An antibody Fv against a DUF4258 protein

An arginine on a β-strand, with other basic residues nearby and a leucine-bearing helix alongside, marked this site on a DUF4258 domain-containing protein from the Microgenomates group. None of these antibodies was made or assayed, so every structure and binding effect is a prediction.

The target: MPRYVYTLHAQLKLKKESAAKLGINKIKIEKIIQYPEALDESEKPVIIAIGKLTETLSLNVPYRKVKDKVRIITFYPARRGRYESKILSGR

The starting Fv: VH: QVQLVESGPALVKPTQTLTLTCSFSGFDLDDDEFIVSWIRQPPGKALEWLALIDYEDEKYYSSSLKTRLTISKDTSKSQVVLTMTNMDPVDTATYYCARLYEIEGKLIIFILLWGRGTLVTVSS VL: QPVLTQPPSASGTPGQRVTISCSGSSSNIGSNGVSWYQQVPGTAPKLLIYGSTNRHSGVPDRFSGSKSATSASLAISGLQSEDEADYYCAALDLGLDFNYVFGGGTKLTVL

Modelled complex:
Amino acid sequence: MPRYVYTLHAQLKLKKESAAKLGINKIKIEKIIQYPEALDESEKPVIIAIGKLTETLSLNVPYRKVKDKVRIITFYPARRGRYESKILSGR
Amino acid sequence: QVQLVESGPALVKPTQTLTLTCSFSGFDLDDDEFIVSWIRQPPGKALEWLALIDYEDEKYYSSSLKTRLTISKDTSKSQVVLTMTNMDPVDTATYYCARLYEIEGKLIIFILLWGRGTLVTVSS
Amino acid sequence: QPVLTQPPSASGTPGQRVTISCSGSSSNIGSNGVSWYQQVPGTAPKLLIYGSTNRHSGVPDRFSGSKSATSASLAISGLQSEDEADYYCAALDLGLDFNYVFGGGTKLTVL
Repeated sequence: MPRYVYTLHAQLKLKKESAAKLGINKIKIEKIIQYPEALDESEKPVIIAIGKLTETLSLNVPYRKVKDKVRIITFYPARRGRYESKILSGR
Repeated sequence: QVQLVESGPALVKPTQTLTLTCSFSGFDLDDDEFIVSWIRQPPGKALEWLALIDYEDEKYYSSSLKTRLTISKDTSKSQVVLTMTNMDPVDTATYYCARLYEIEGKLIIFILLWGRGTLVTVSS
Repeated sequence: QPVLTQPPSASGTPGQRVTISCSGSSSNIGSNGVSWYQQVPGTAPKLLIYGSTNRHSGVPDRFSGSKSATSASLAISGLQSEDEADYYCAALDLGLDFNYVFGGGTKLTVL
């Protein structure tokens, strides 16, 4: 397993009540990076992993690889299906 | 060995903009999870945190001074720059650049290394 | 008024144990680690303690830190004349916005 590191910004967001209410924690974030429903690689070296958060929401997780680490830059919810077209059209 | 050196010293007139540069050696600003901060100390007074910038270019400023401060970094020159607008004689102080370290996942933040400091005098 | 409150001065004789207090709130010391810095007059500060209790490399073991509720303490055992300096506590404060805050400093005199 890669070593996951969180930016100061991401750590501050994880402490907010809004994150807890949506079930966002380090386990969820790291699972989405490991098994994403979609990836947005348009802004390399930053990659956005996209996975299910709720029935109506996805969680977007921008990250980059730094040496032997995976650095989580931030995370934010979005409506499900917003990035689905990138996977299907990127054939 | 990591080293930090502030520009200056500086003599600035009231209302002018102060520009301070912190030069580094011994590591890469992007790859070493490097956090740079500025702190000042008026003569005979307490330390006051001003600003910081991290390796993802996130910036944080002292609440009382944030409208006057801008911090940026230039990784190609191994430099961090602080600007402070509308200088006043009360801003006379020794200004330090510093390397902050954050213990991952615990929000334990501390100043690992201090520069030697540079005197900024604001006088009419 | 500093967000973290320290006594303005402290004193002791060589060989004694002295403590320096740092009082804060739930938004800083109550939730975050405390660091301690030593400043010999005319020099830059240097790190003594981080994370409330961890000694920085090269700091003698006669320096120790502790934390209880919203307060922290720096203890110096076996006081030496070279310990005469100003001491500052500091912590991250998340009360309004992100802020890194220092105490007002304590001038330690070795008698």

Numbering is sequential along each chain. Antibody residues and mutations carry HC (heavy chain) or LC (light chain), and unlabelled residues are the target's, such as that arginine, R71. Each variant was built on the reference, the best design so far, and compared with it.

(1) We began with HC D32S in CDR-H1, where the aspartate had no steady contact, and HC D54H in CDR-H2, where it grazed L8. The variant was inferior by the score and was dropped. It could not be placed reliably on the target. Losing two acids near a basic surface may have mattered, though the contacts offered no explanation.

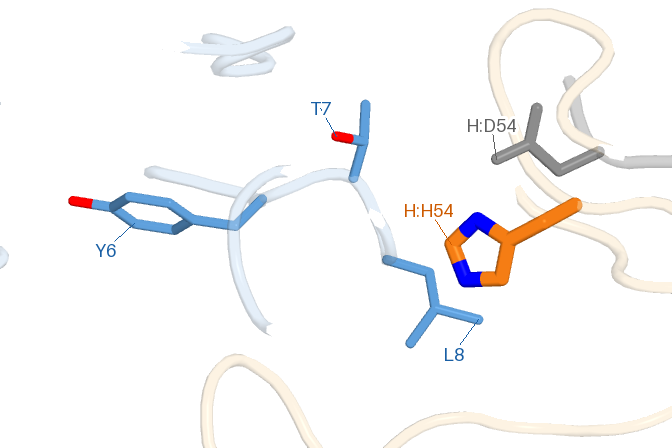
HC D54H beside Y6, T7 and L8, with the old side chain gray, the new one orange and the target's residues blue. Each close-up shows one of several predicted models, with close polar atoms joined by dashes; the text goes by what most predictions agree on, which may be fewer bonds.

(2) Next came HC D30R, HC E33D, HC E56D and HC L107N. HC D30 had brushed R71, and HC E33 had formed a salt bridge with K69. HC E56 had lain against T7 and I73 and paired with R64 and R71, while HC L107, in CDR-H3, had covered Q11, L12 and K15. By the score this set was far inferior, and the start remained the reference. No dependable pose emerged. Shorter acids may have fallen short of their partners, but the added positive charge or lost leucine could also have been responsible.

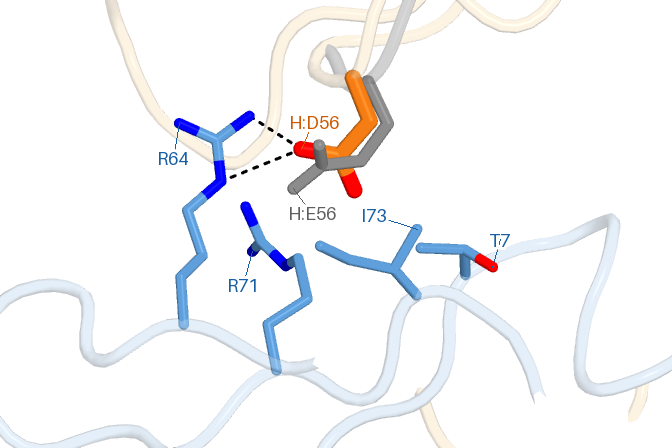
HC E56D among T7, R64, R71 and I73.

(3) HC D30A removed a light touch on R71, and HC I109T replaced an isoleucine resting on L8. The pair proved inferior by the score and was discarded. Neither new residue held a steady contact, and the backbone hydrogen bond from HC G105 to Q11 disappeared. Smaller, more polar threonine probably covered L8 less well.

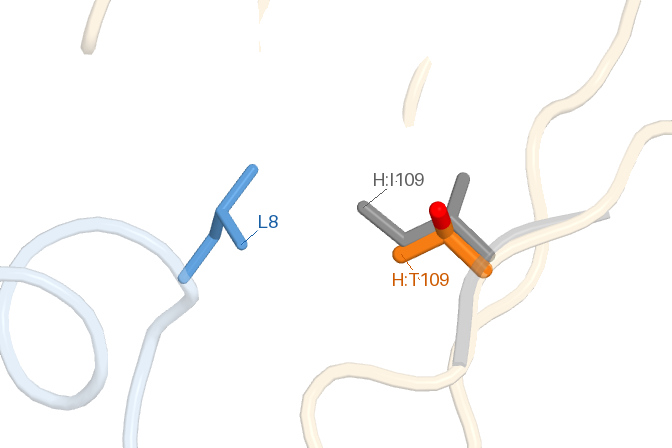
HC I109T near L8.

(4) HC E102M changed a CDR-H3 glutamate that hydrogen-bonded to Q11, while LC G95S changed a CDR-L3 glycine with no lasting contact. Superior by the score, this variant became the reference. The methionine settled against T7, L8 and Q11, and the serine made no steady contact. HC D30 and HC D31 gained backbone hydrogen bonds to R71 and K69, respectively, although HC G105 lost its bond to Q11. A flexible nonpolar chain plausibly suited L8 better than a charge, but neither mutation was tried alone.

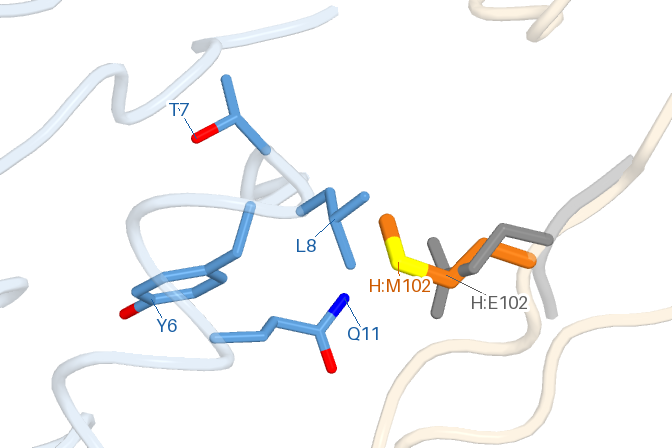
HC E102M with Y6, T7, L8 and Q11.

(5) HC D31N altered a residue that touched V66 and K67 and bonded through its backbone to K69. With it came HC Y55V, where the ring had leaned on T7 and R71. The result was superior by the score, and both were carried forward. The asparagine kept V66 and the valine kept R71, while HC I35 and HC L52 now reached L8. Removing the bulky ring may have let the heavy chain close around that leucine.

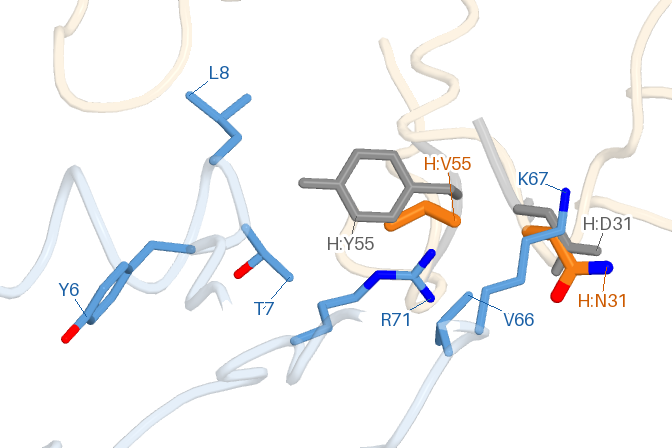
HC D31N and HC Y55V with Y6, T7, L8, V66, K67 and R71.

(6) HC E56W replaced the partner of R64 and R71, and HC M102S the methionine against L8 and Q11. This variant came out far inferior by the score and was set aside. Its placement was uncertain. Tryptophan cannot form salt bridges and serine offers little nonpolar surface, so either loss could have mattered.

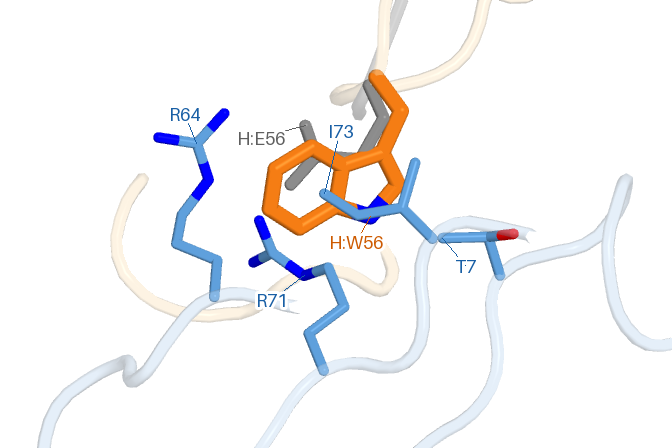
HC E56W with T7, R64, R71 and I73, the variant laid onto the earlier design's pose.

(7) HC D32V changed an aspartate now skimming R71, and HC E104K a glutamate that paired with R3 and lay on V5. By the score the combination was inferior, so the reference stood. The valine reached V5, T7 and R71, but the lysine sat close to R3, and HC Y60 lost L8. Repulsion between the positive charges may have outweighed the added packing.

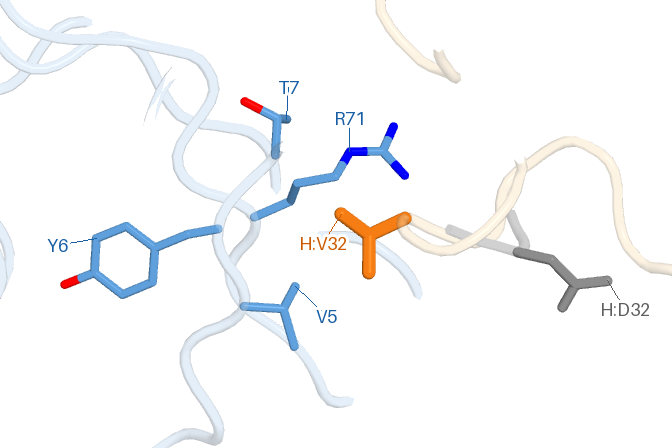
HC D32V with V5, Y6, T7 and R71, the old binder laid onto the new pose.

(8) HC K106Q and HC L107I changed CDR-H3 neighbours, the first just touching Q11 and the second lying across L12 and K15. The variant was about level by the score and was not adopted. Glutamine remained marginal, and isoleucine covered Q11, L12 and K15. One branched hydrocarbon apparently served as well as another here.

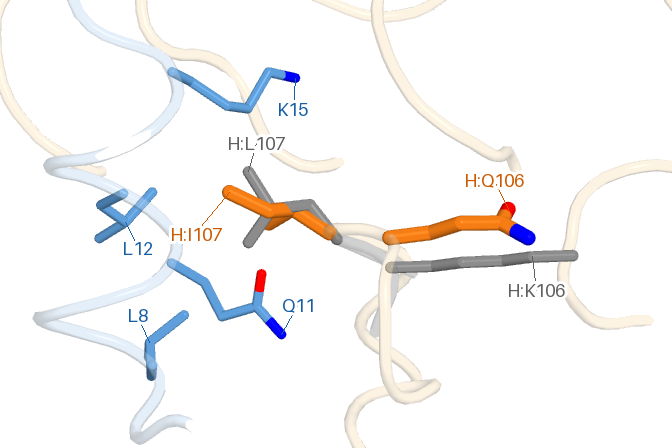
HC L107I and HC K106Q with L8, Q11, L12 and K15.

(9) HC Y60E replaced a CDR-H2 tyrosine that covered L8 and L12 and hydrogen-bonded to H9. LC S31Y enlarged a CDR-L1 serine grazing K15. Together they were inferior by the score, and neither was kept. Glutamate retained H9 and L12 but lost L8, the new tyrosine met K15, and LC L94 slipped off L12. The two leucines probably favored a broad ring over a carboxylate.

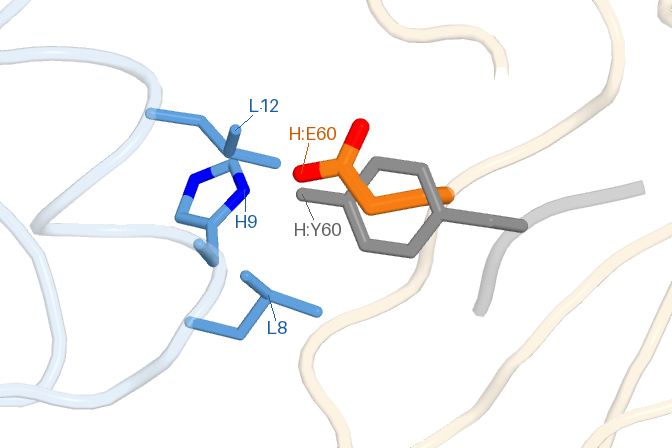
HC Y60E with L8, H9 and L12.

(10) HC M102P exchanged the methionine on L8 and Q11, and HC G105Y a glycine at the fringe of Q11 and K26. The score put this variant far below the reference, which stayed. Proline only brushed L8 and Q11, tyrosine only brushed K15 and K26, and HC E104 switched its salt bridge from R3 to K26. Proline lacked methionine's reach, and either mutation could have reshaped CDR-H3.

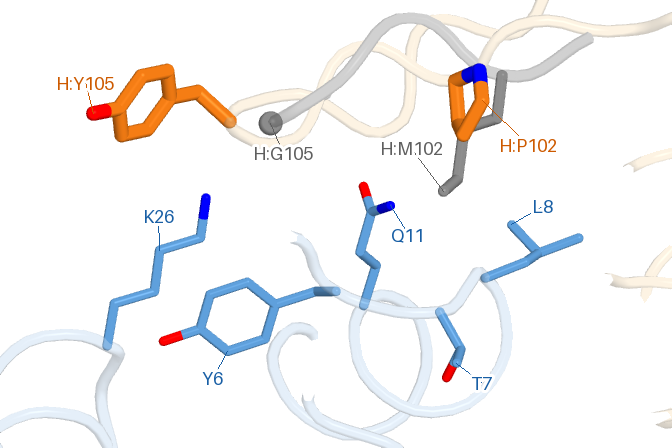
HC M102P and HC G105Y with Y6, T7, L8, Q11 and K26.

(11) HC D54Q and HC G105S changed residues in faint contact, the first with T7, L8 and H9, the second with Q11 and K26. Alongside them, HC L107R replaced the leucine on L12 and K15, and LC N32D an asparagine hydrogen-bonded to K15. The outcome was inferior by the score, leaving the reference unchanged. Glutamine bonded to the backbone of L8, but the serine and aspartate held no steady contact. Arginine preserved the packing while bringing positive charge close to K15, a likely cost.

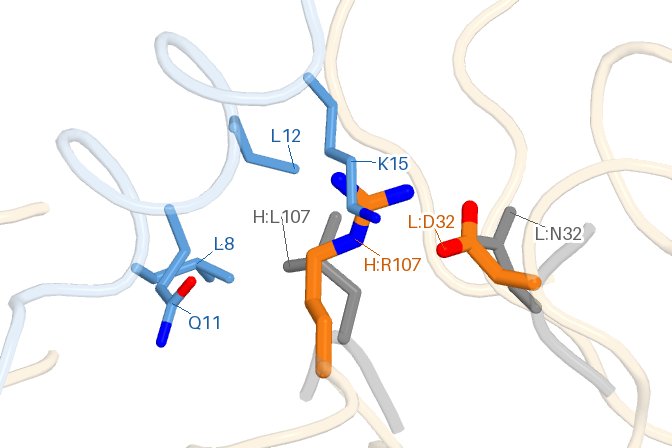
HC L107R and LC N32D with L8, Q11, L12 and K15.

(12) HC Y60G removed the ring on L8, H9 and L12, and LC L94G the CDR-L3 leucine on L12. Inferior by the score, this pair went no further. Neither glycine kept a steady contact, and HC L52 lost L8. A new salt bridge from LC D97 to K16 apparently could not make up for the lost nonpolar cover.

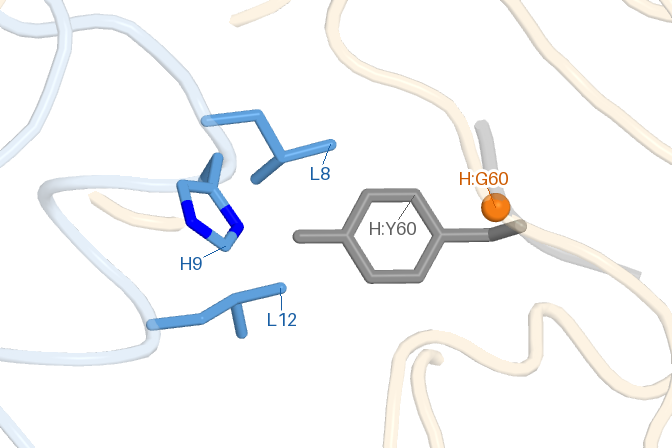
HC Y60G with L8, H9 and L12.

(13) HC V55I lengthened the valine against R71, while LC F98Q replaced a CDR-L3 phenylalanine on L8 and L12. The variant was far inferior by the score and was not retained. The Fv took a different pose, with isoleucine lacking steady contact and glutamine bonding to the backbone of L8 and H9. The phenyl ring may have helped fix the earlier orientation.

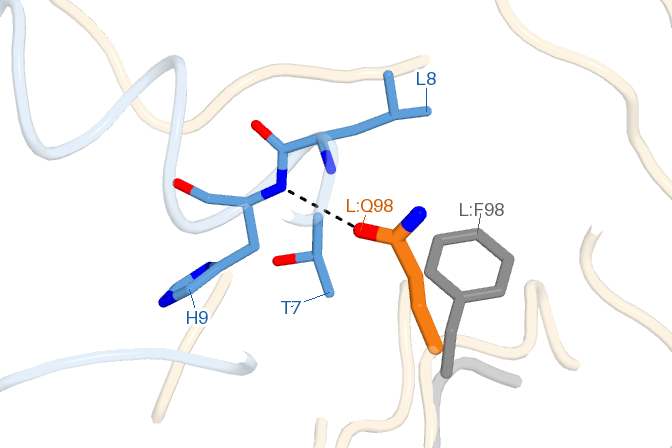
LC F98Q with T7, L8 and H9, the old binder laid onto the new pose.

(14) HC D54T changed the aspartate skirting T7, L8 and H9, and HC E104T the glutamate on R3 and V5. HC I111A and LC G33D changed residues without steady contacts. This combination was superior by the score and became the reference. The threonines only grazed L8 and Y4, respectively, and the other two still made no steady contact. HC E58, however, gained contact with T7 and L8 and a hydrogen bond to the L8 backbone. The benefit may thus have been indirect, with no single mutation identifiable as its source.

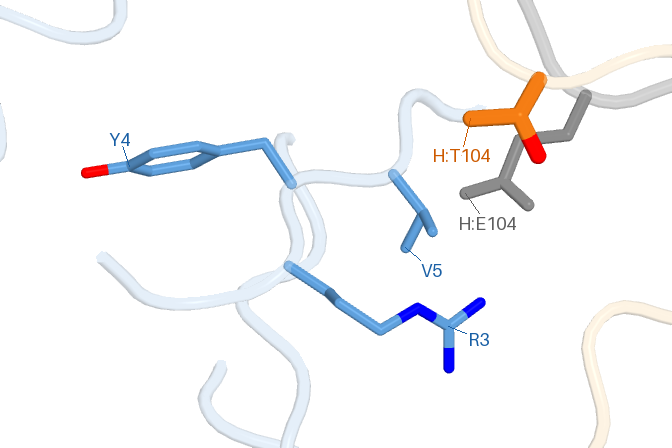
HC E104T with R3, Y4 and V5.

(15) HC D32T changed a residue brushing K69 and R71, while HC L52A and HC I109M changed residues touching L8 firmly and lightly, respectively. HC E58K replaced the glutamate bonded to the backbone of L8 and H9. By the score the result was far inferior, and the reference held. No trustworthy pose was found. Lysine cannot accept hydrogen bonds from backbone amides near the start of a helix, which was one plausible cause, and lost cover on L8 was another.

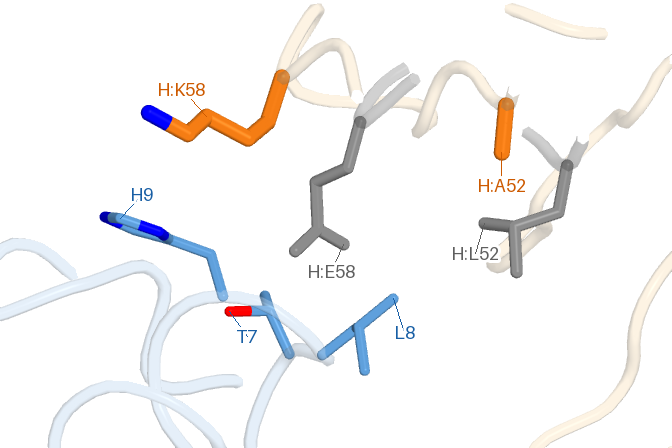
HC E58K and HC L52A with T7, L8 and H9.

The best design was variant 14, far superior to the start by the score and with a confidently predicted interface. It carried HC D31N, HC D54T, HC Y55V, HC E102M, HC E104T, HC I111A, LC G33D and LC G95S.

Its sequence: VH: QVQLVESGPALVKPTQTLTLTCSFSGFDLDNDEFIVSWIRQPPGKALEWLALITVEDEKYYSSSLKTRLTISKDTSKSQVVLTMTNMDPVDTATYYCARLYMITGKLIIFALLWGRGTLVTVSS VL: QPVLTQPPSASGTPGQRVTISCSGSSSNIGSNDVSWYQQVPGTAPKLLIYGSTNRHSGVPDRFSGSKSATSASLAISGLQSEDEADYYCAALDLSLDFNYVFGGGTKLTVL

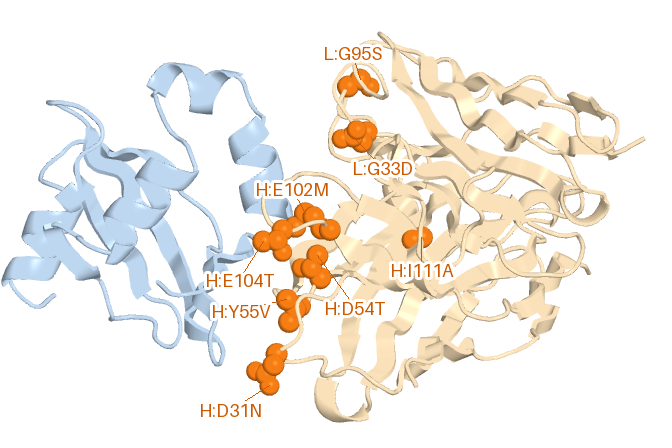
The final complex, with the target pale blue, the binder pale orange and side chains that differ from the start as orange spheres.

What did this target want? The predictions favored nonpolar cover for L8 and L12: aromatic rings at HC 60 and LC 98, leucine at HC 52, methionine at HC 102, and leucine or isoleucine at HC 107. They also favored glutamates at HC 33 and HC 56, facing K69, R64 and R71, and at HC 58, meeting the backbone of L8 and H9. Compact valine at HC 55 sat against R71, while the salt bridge to R3 appeared dispensable.

The predictions argued against positive charge near R3 or K15, shortening or removing those glutamates, and trading the cover on the leucines for small or polar side chains. Because mutations always came in groups, each of these preferences remained an inference.